Biochemist: The starting design is a nanobody against a phage integrase SAM-like domain-containing protein from Bacillales.

Target: MKMTHLWKLYEADKRILGFSPHTLKAYSLQFKVLVREIGNLNISEVTLDLLKEYLARQSERLKPNSMGHRIRFIRSLFRFAFEERHIANNPTTKLKEPKVAAPRLCMVKALSSGKCILQLNARSG

Starting design: QVQLVESGGGLVQPGGSLRLSCAASGFKLRDAGNYWVRQAPGKGPEWLSHMYSGGGNTKYTDSVKGRFTISRDNAKNTLYLQMNSLKPDDTAVYYCVAERFSGGRIAYWGQGTQVTVSS

Predicted complex (target, then binder):
Amino acid sequence: MKMTHLWKLYEADKRILGFSPHTLKAYSLQFKVLVREIGNLNISEVTLDLLKEYLARQSERLKPNSMGHRIRFIRSLFRFAFEERHIANNPTTKLKEPKVAAPRLCMVKALSSGKCILQLNARSG
Amino acid sequence: QVQLVESGGGLVQPGGSLRLSCAASGFKLRDAGNYWVRQAPGKGPEWLSHMYSGGGNTKYTDSVKGRFTISRDNAKNTLYLQMNSLKPDDTAVYYCVAERFSGGRIAYWGQGTQVTVSS
Repeated sequence: MKMTHLWKLYEADKRILGFSPHTLKAYSLQFKVLVREIGNLNISEVTLDLLKEYLARQSERLKPNSMGHRIRFIRSLFRFAFEERHIANNPTTKLKEPKVAAPRLCMVKALSSGKCILQLNARSG
Repeated sequence: QVQLVESGGGLVQPGGSLRLSCAASGFKLRDAGNYWVRQAPGKGPEWLSHMYSGGGNTKYTDSVKGRFTISRDNAKNTLYLQMNSLKPDDTAVYYCVAERFSGGRIAYWGQGTQVTVSS
């Protein structure tokens, strides 16, 4: 099942559950961004690490409140897919809410803007 | 041991083409975010292109969009940068970068390959 097919099932289910048109439109926009970034993959190919990668890229452009909305939507979408038995495992069960100021290496794109200096020590063990 | 090794750099005339390769060992490129970055003499690093681990849509900085193409061969565990319509301003050291999320967020860098565009 492709991501776009999952969205159609999700939207229909949430409309039946009485989600407002405003909420469904907001989710639709978030879904369009997700698919534009990671592609219209088979839903079984969407891993936790891929979702972390997507969210890391989004956090470069979004405020913390907007990041919380993205994480909540993704959890809701894949929880639906799991509960409806479209996927064997929910990739979002370990997707944590963002905490303030976890130290992270800066993205290379941020270096080109001059906002941070990337210092990397590559080790394999 | 994790390693990235770039190759395919060299001297080329303006308007020419080069293809850079980045061979990865110790991990799978398909399990990481993949980037090309360059650093020109006397300048800071410049992000060029990105490919998600899942092979989703690729992204390019404006200065290379339409001229450079990122691609990946998962069977050879190798990342590529096809560079067309090269300009003197493209002269730099080019780095392959892999970003992994499976134990924190860690980026690995290759040693770089020199590209010189000069008439």

How does it sit?

Structural biologist: All structures and binding effects here are computed, not measured. CDR2 lies against the target's helices, with binder Y52 among target E37, I38, L50, E53, Y54 and R57. CDR3's F101 rests alongside, and the framework meets the target around V108.

Biochemist: What does G33L+Y35Q+N57F do?

Structural biologist: Binder G33 grazes target E53, Y35 rests on target M107, and N57 hydrogen-bonds to the target backbone at R36 and E37. The design ranks far worse, with no reliable pose. Phenylalanine lacks asparagine's hydrogen-bonding amide, which may matter, but any of these swaps could be responsible.

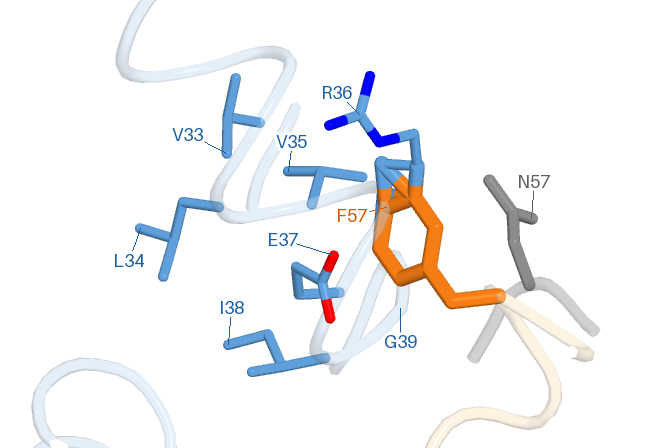
N57F near target R36, E37 and I38, with the old side chain gray, the new one orange and target residues blue. These views use one predicted model apiece and draw its polar contacts as dashes; the text follows the consensus of the predictions, so the two can differ.

Biochemist: And D31S, in CDR1?

Structural biologist: Binder D31 has no lasting contact with the target. Predicted affinity is essentially unchanged. The pose shifts, but serine finds no partner either, suggesting this position contributes little.

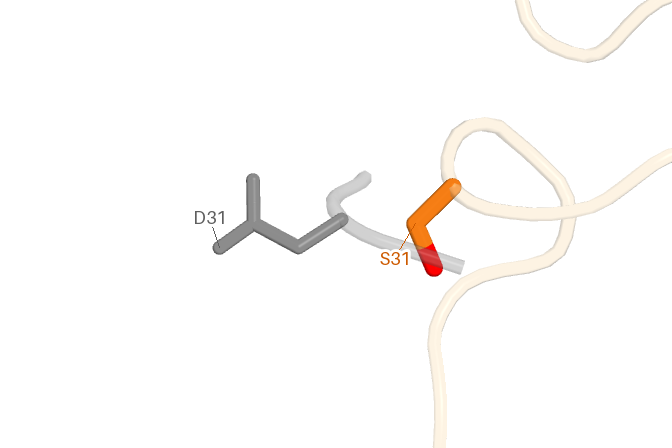
D31S, with no target residue near enough to draw.

Biochemist: What about G54V, in CDR2?

Structural biologist: The glycine only brushes target L41 and L50. Predicted affinity increases greatly, and this design becomes the parent for further swaps. Valine sits against target E45 and L50, probably burying greasy surface that glycine leaves uncovered. As the pose adjusts, target R57 trades its contact with binder Y52 for one with Y35, and binder H50 settles against target E53.

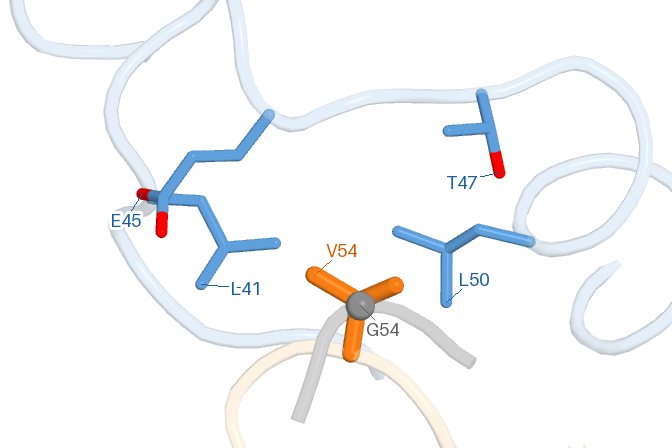
G54V beside target L41, E45, T47 and L50.

Biochemist: From that parent, how does V54A+E99I+I106T fare?

Structural biologist: Binder V54 touches target E45 and L50. In CDR3, E99 has no consistent partner and I106 skims target K115 and C116. This design ranks worse. Alanine meets target L41 and L50 but not E45, isoleucine just reaches target L105, and threonine has no stable contact. The neighbouring contacts gained with valine disappear. A smaller side chain at 54 plausibly costs packing, though the other swaps may contribute.

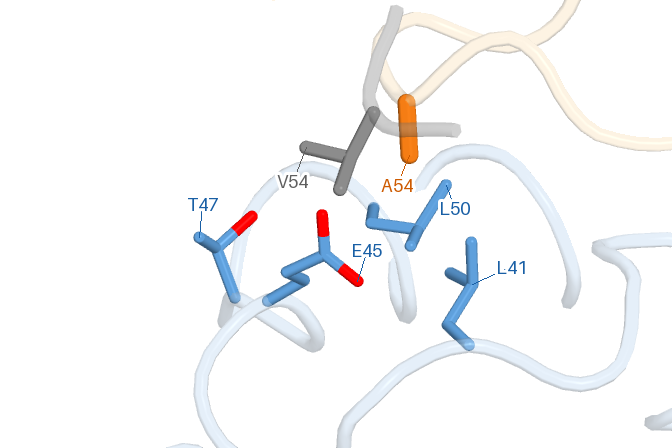
V54A beside target L41, E45, T47 and L50.

Biochemist: What happens next door, with G55D?

Structural biologist: Binder G55 lightly touches target L41. Predicted affinity decreases sharply, and no dependable pose emerges. Aspartate may bring charge too near hydrophobic surface, or the loop may need glycine's flexibility.

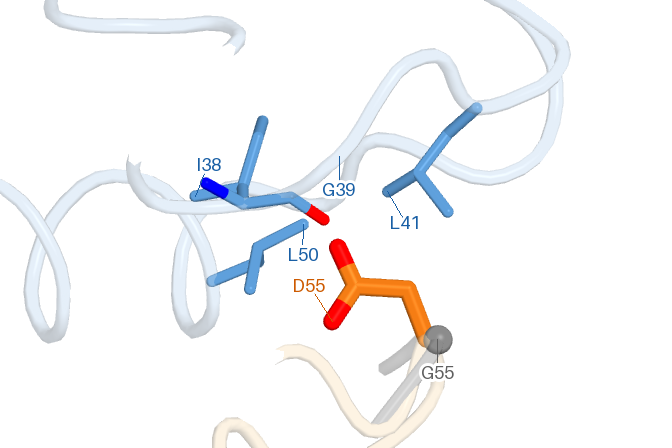
G55D laid onto the parent's pose, near target I38, G39, L41 and L50.

Biochemist: And Y52V+F101L+Y108N?

Structural biologist: Binder Y52 hydrogen-bonds to target E37 and nestles against I38, L50, E53 and Y54. Binder F101 covers target D49, K52, E53 and A56, while binder Y108 meets target K115. The design ranks far worse and cannot be placed confidently. Removing three aromatic rings probably sacrifices too much packing, but their shares are inseparable.

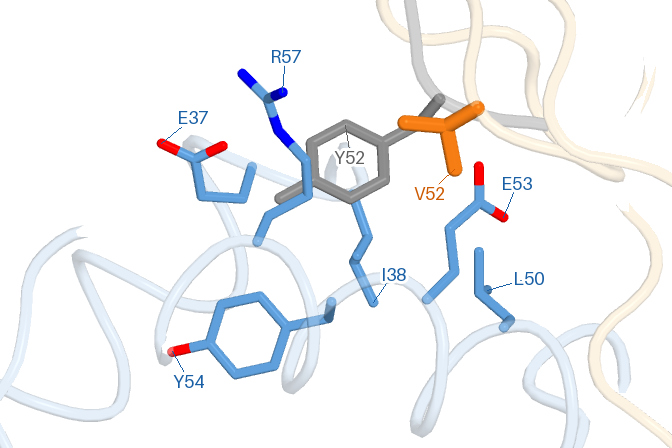
Y52V among target E37, I38, L50, E53, Y54 and R57.

Biochemist: What about Y52V+N57H+S102E?

Structural biologist: Besides the same tyrosine, this replaces binder N57, which bonds to the target backbone at R36 and E37, and binder S102, which grazes target D49. Predicted affinity decreases steeply, leaving the pose uncertain. Valine may underfill the site, histidine may misalign the hydrogen bonds, or glutamate may repel target D49.

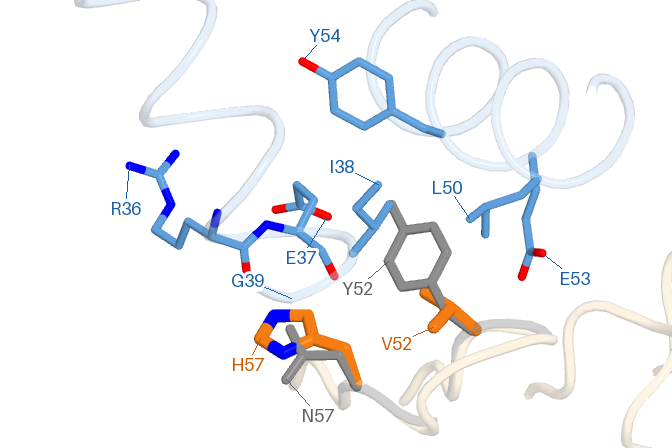
Y52V+N57H laid onto the parent's pose, near target R36, E37, I38 and Y54.

Biochemist: How does Y52F alone compare?

Structural biologist: It removes the hydroxyl from the tyrosine that bonds to target E37. The design ranks about level, so the parent stays. Phenylalanine still contacts target E37, I38, E53 and Y54. The shifted pose adds a salt bridge between binder R30 and target E45, while binder N57 and K59 lose some bonding to the target backbone. The hydroxyl appears dispensable.

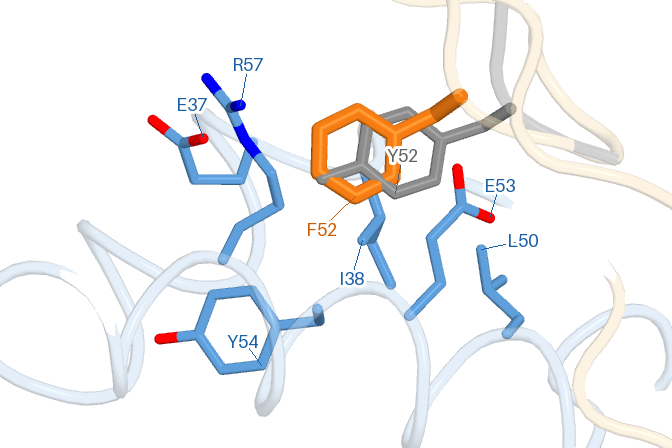
Y52F among target E37, I38, E53 and Y54.

Biochemist: What does A32D do in CDR1?

Structural biologist: The alanine makes only glancing contact with target E53. There is a large decrease in predicted affinity, without a trustworthy pose. So faint a contact hardly explains it; charge repulsion or a disturbed loop is possible.

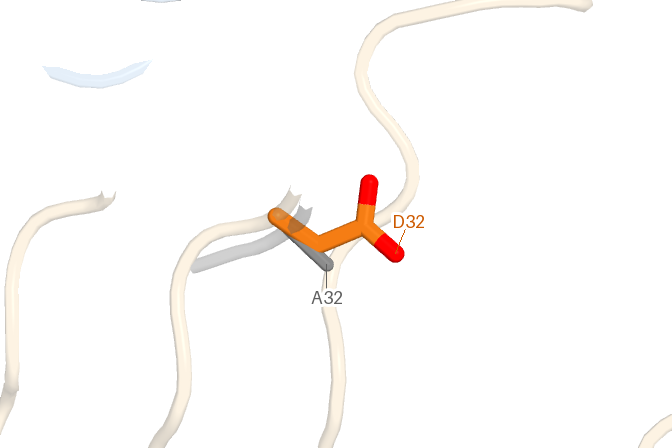
A32D laid onto the parent's pose, with no target residue near enough to draw.

Biochemist: And S53G?

Structural biologist: Binder S53 hydrogen-bonds to target E53 through both backbone and side chain. The design ranks far worse, and its placement is unresolved. Glycine removes the hydroxyl and loosens the backbone, likely undermining that hold on the carboxylate.

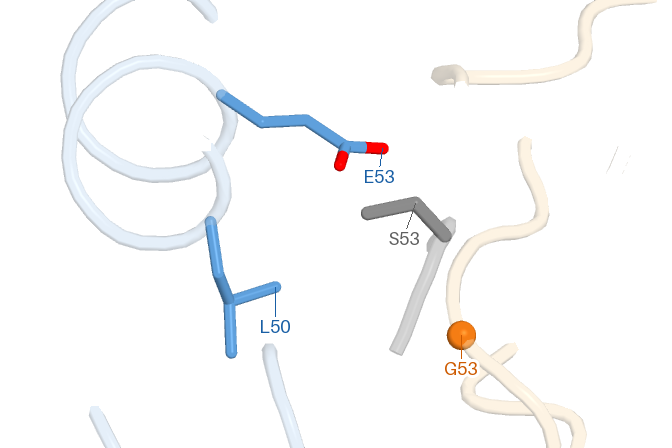
S53G laid onto the parent's pose, beside target L50 and E53.

Biochemist: How about Y52M?

Structural biologist: This exchanges the ring lying among target E37, I38, L50, E53 and Y54 for a flexible chain. Predicted affinity holds about steady, and the parent is kept. Methionine contacts target I38, E53 and Y54. Binder R30 again pairs with target E45, while binder H50 lets go of target E53. A sizeable hydrophobic side chain seems sufficient here, aromatic or not.

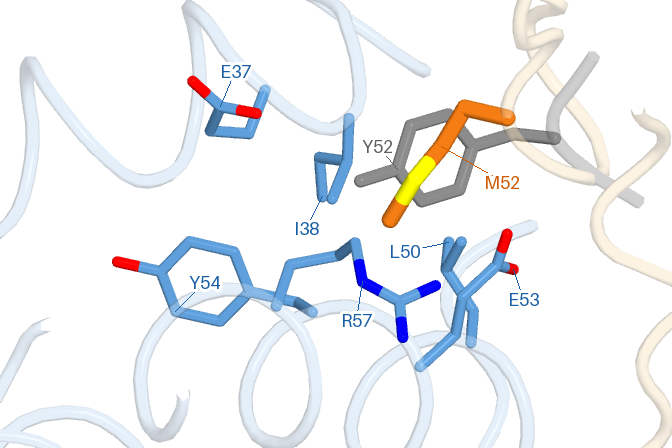
Y52M among target E37, I38, E53 and Y54.

Biochemist: What comes of G33E+K59A+F101S?

Structural biologist: Binder G33 borders target E53, and binder K59 touches target E37 and bonds to the backbone of R36. Binder F101 spans the target helix from D49 to A56. The combination ranks far worse, with no convincing pose. Adding an acid and removing a lysine probably suits this acidic patch poorly, and serine cannot match a ring's packing, but no single cause is isolated.

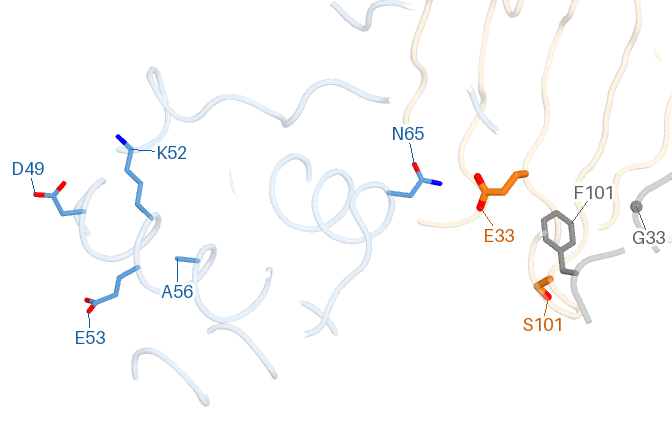
F101S+G33E near target D49, K52, E53 and A56.

Biochemist: And K59E by itself?

Structural biologist: The lysine lies against target E37, though also near the positive charge of target R36. Predicted affinity decreases greatly. The nanobody adopts a different pose, where the glutamate has no steady partner. Repulsion from target E37 may outweigh any attraction to R36.

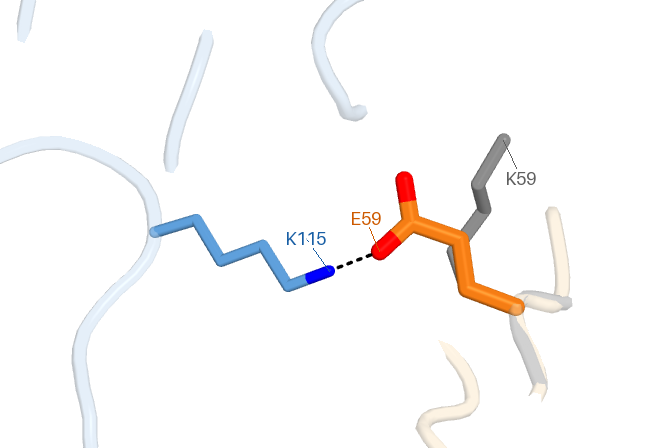
K59E with the parent laid onto the new pose, near target K115.

Biochemist: What about F101N+R105L+A107W, all in CDR3?

Structural biologist: Binder F101 covers the target helix around K52 and E53. Binder R105 contacts target A56, L118 and the backbone of P103, and binder A107 pairs backbone to backbone with target C116. This ranks far worse and yields no reliable pose. Every design replacing F101 has fared badly, which suggests the ring matters, although it never changes alone.

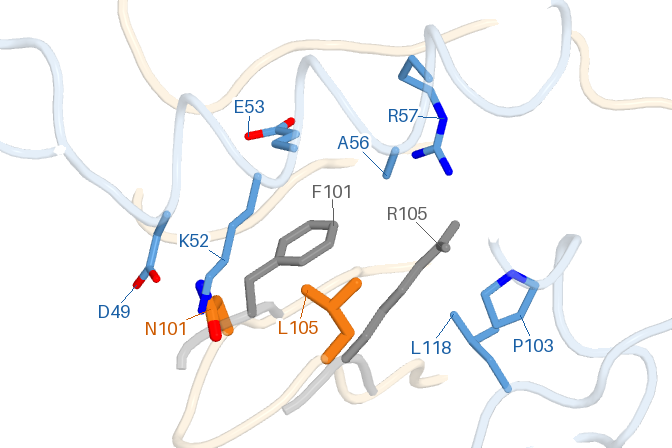
F101N+R105L laid onto the parent's pose, near target K52, E53, A56, P103 and L118.

Biochemist: How does Y52F+I106V+A107E fare?

Structural biologist: Binder Y52 bonds to target E37, I106 skims target K115 and C116, and A107 has that backbone pairing. Predicted affinity increases, making this the new parent, with G54V retained. In the shifted pose, phenylalanine keeps most of tyrosine's packing, valine has no persistent contact, and glutamate leans on target L118. Since Y52F alone is neutral, the gain probably involves the CDR3 swaps, though the contacts don't clearly explain it.

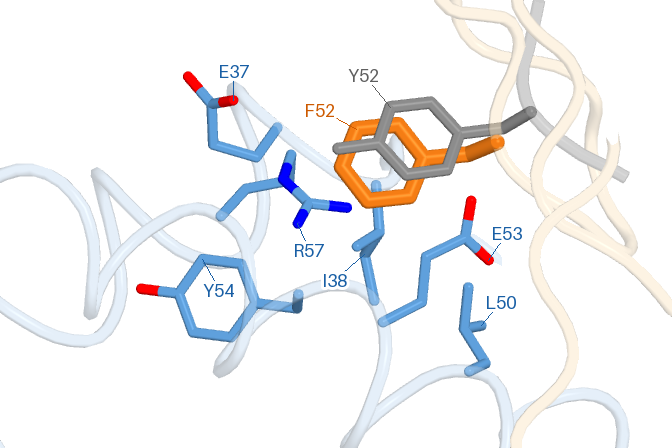
Y52F among target E37, I38, E53 and Y54.

Biochemist: From there, what does Y35V+F52A+S102P do?

Structural biologist: Binder Y35 now hydrogen-bonds to target R57, and binder S102 to target D49. Binder F52 sits among target E37, I38, E53 and Y54. The design ranks far worse, with no credible placement. The new side chains cannot make those hydrogen bonds, alanine probably leaves a cavity, and proline may distort CDR3. Any of these could contribute.

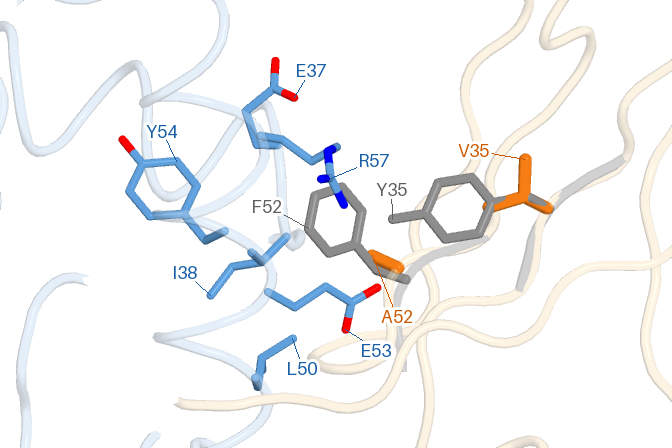
F52A+Y35V laid onto the parent's pose, near target I38, E53, Y54 and R57.

Biochemist: Which design is best overall?

Structural biologist: The one carrying Y52F+G54V+I106V+A107E. It ranks far better than the start and has a confidently predicted interface.

Its sequence: QVQLVESGGGLVQPGGSLRLSCAASGFKLRDAGNYWVRQAPGKGPEWLSHMFSVGGNTKYTDSVKGRFTISRDNAKNTLYLQMNSLKPDDTAVYYCVAERFSGGRVEYWGQGTQVTVSS

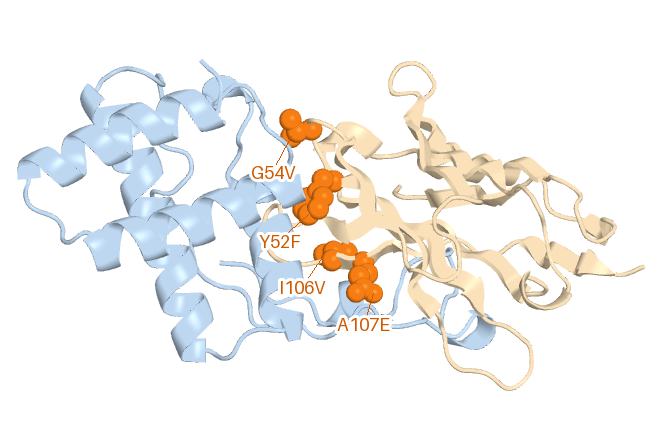
The whole final complex, target pale blue and binder pale orange, with side chains that differ from the start as orange spheres.

Biochemist: So what does this target want from a binder?

Structural biologist: The predictions favor hydrophobic packing on its helices, edged by polar contacts. In CDR2, that means valine at 54 against target E45 and L50, the clearest single gain, and a large side chain at 52, where tyrosine, phenylalanine and methionine rank alike. They also favor serine at 53 for target E53 and lysine at 59 for target E37.

With evidence only from combined swaps, they support keeping binder F101 on the helix, N57 on the target backbone, and Y35 and S102 as partners for target R57 and D49. Binder V106 and E107 appear helpful alongside F52.

They disfavor acidic side chains at binder positions 32, 55 and 59, glycine at 53, and probably smaller replacements such as valine or alanine at 52, or losing the ring at 101.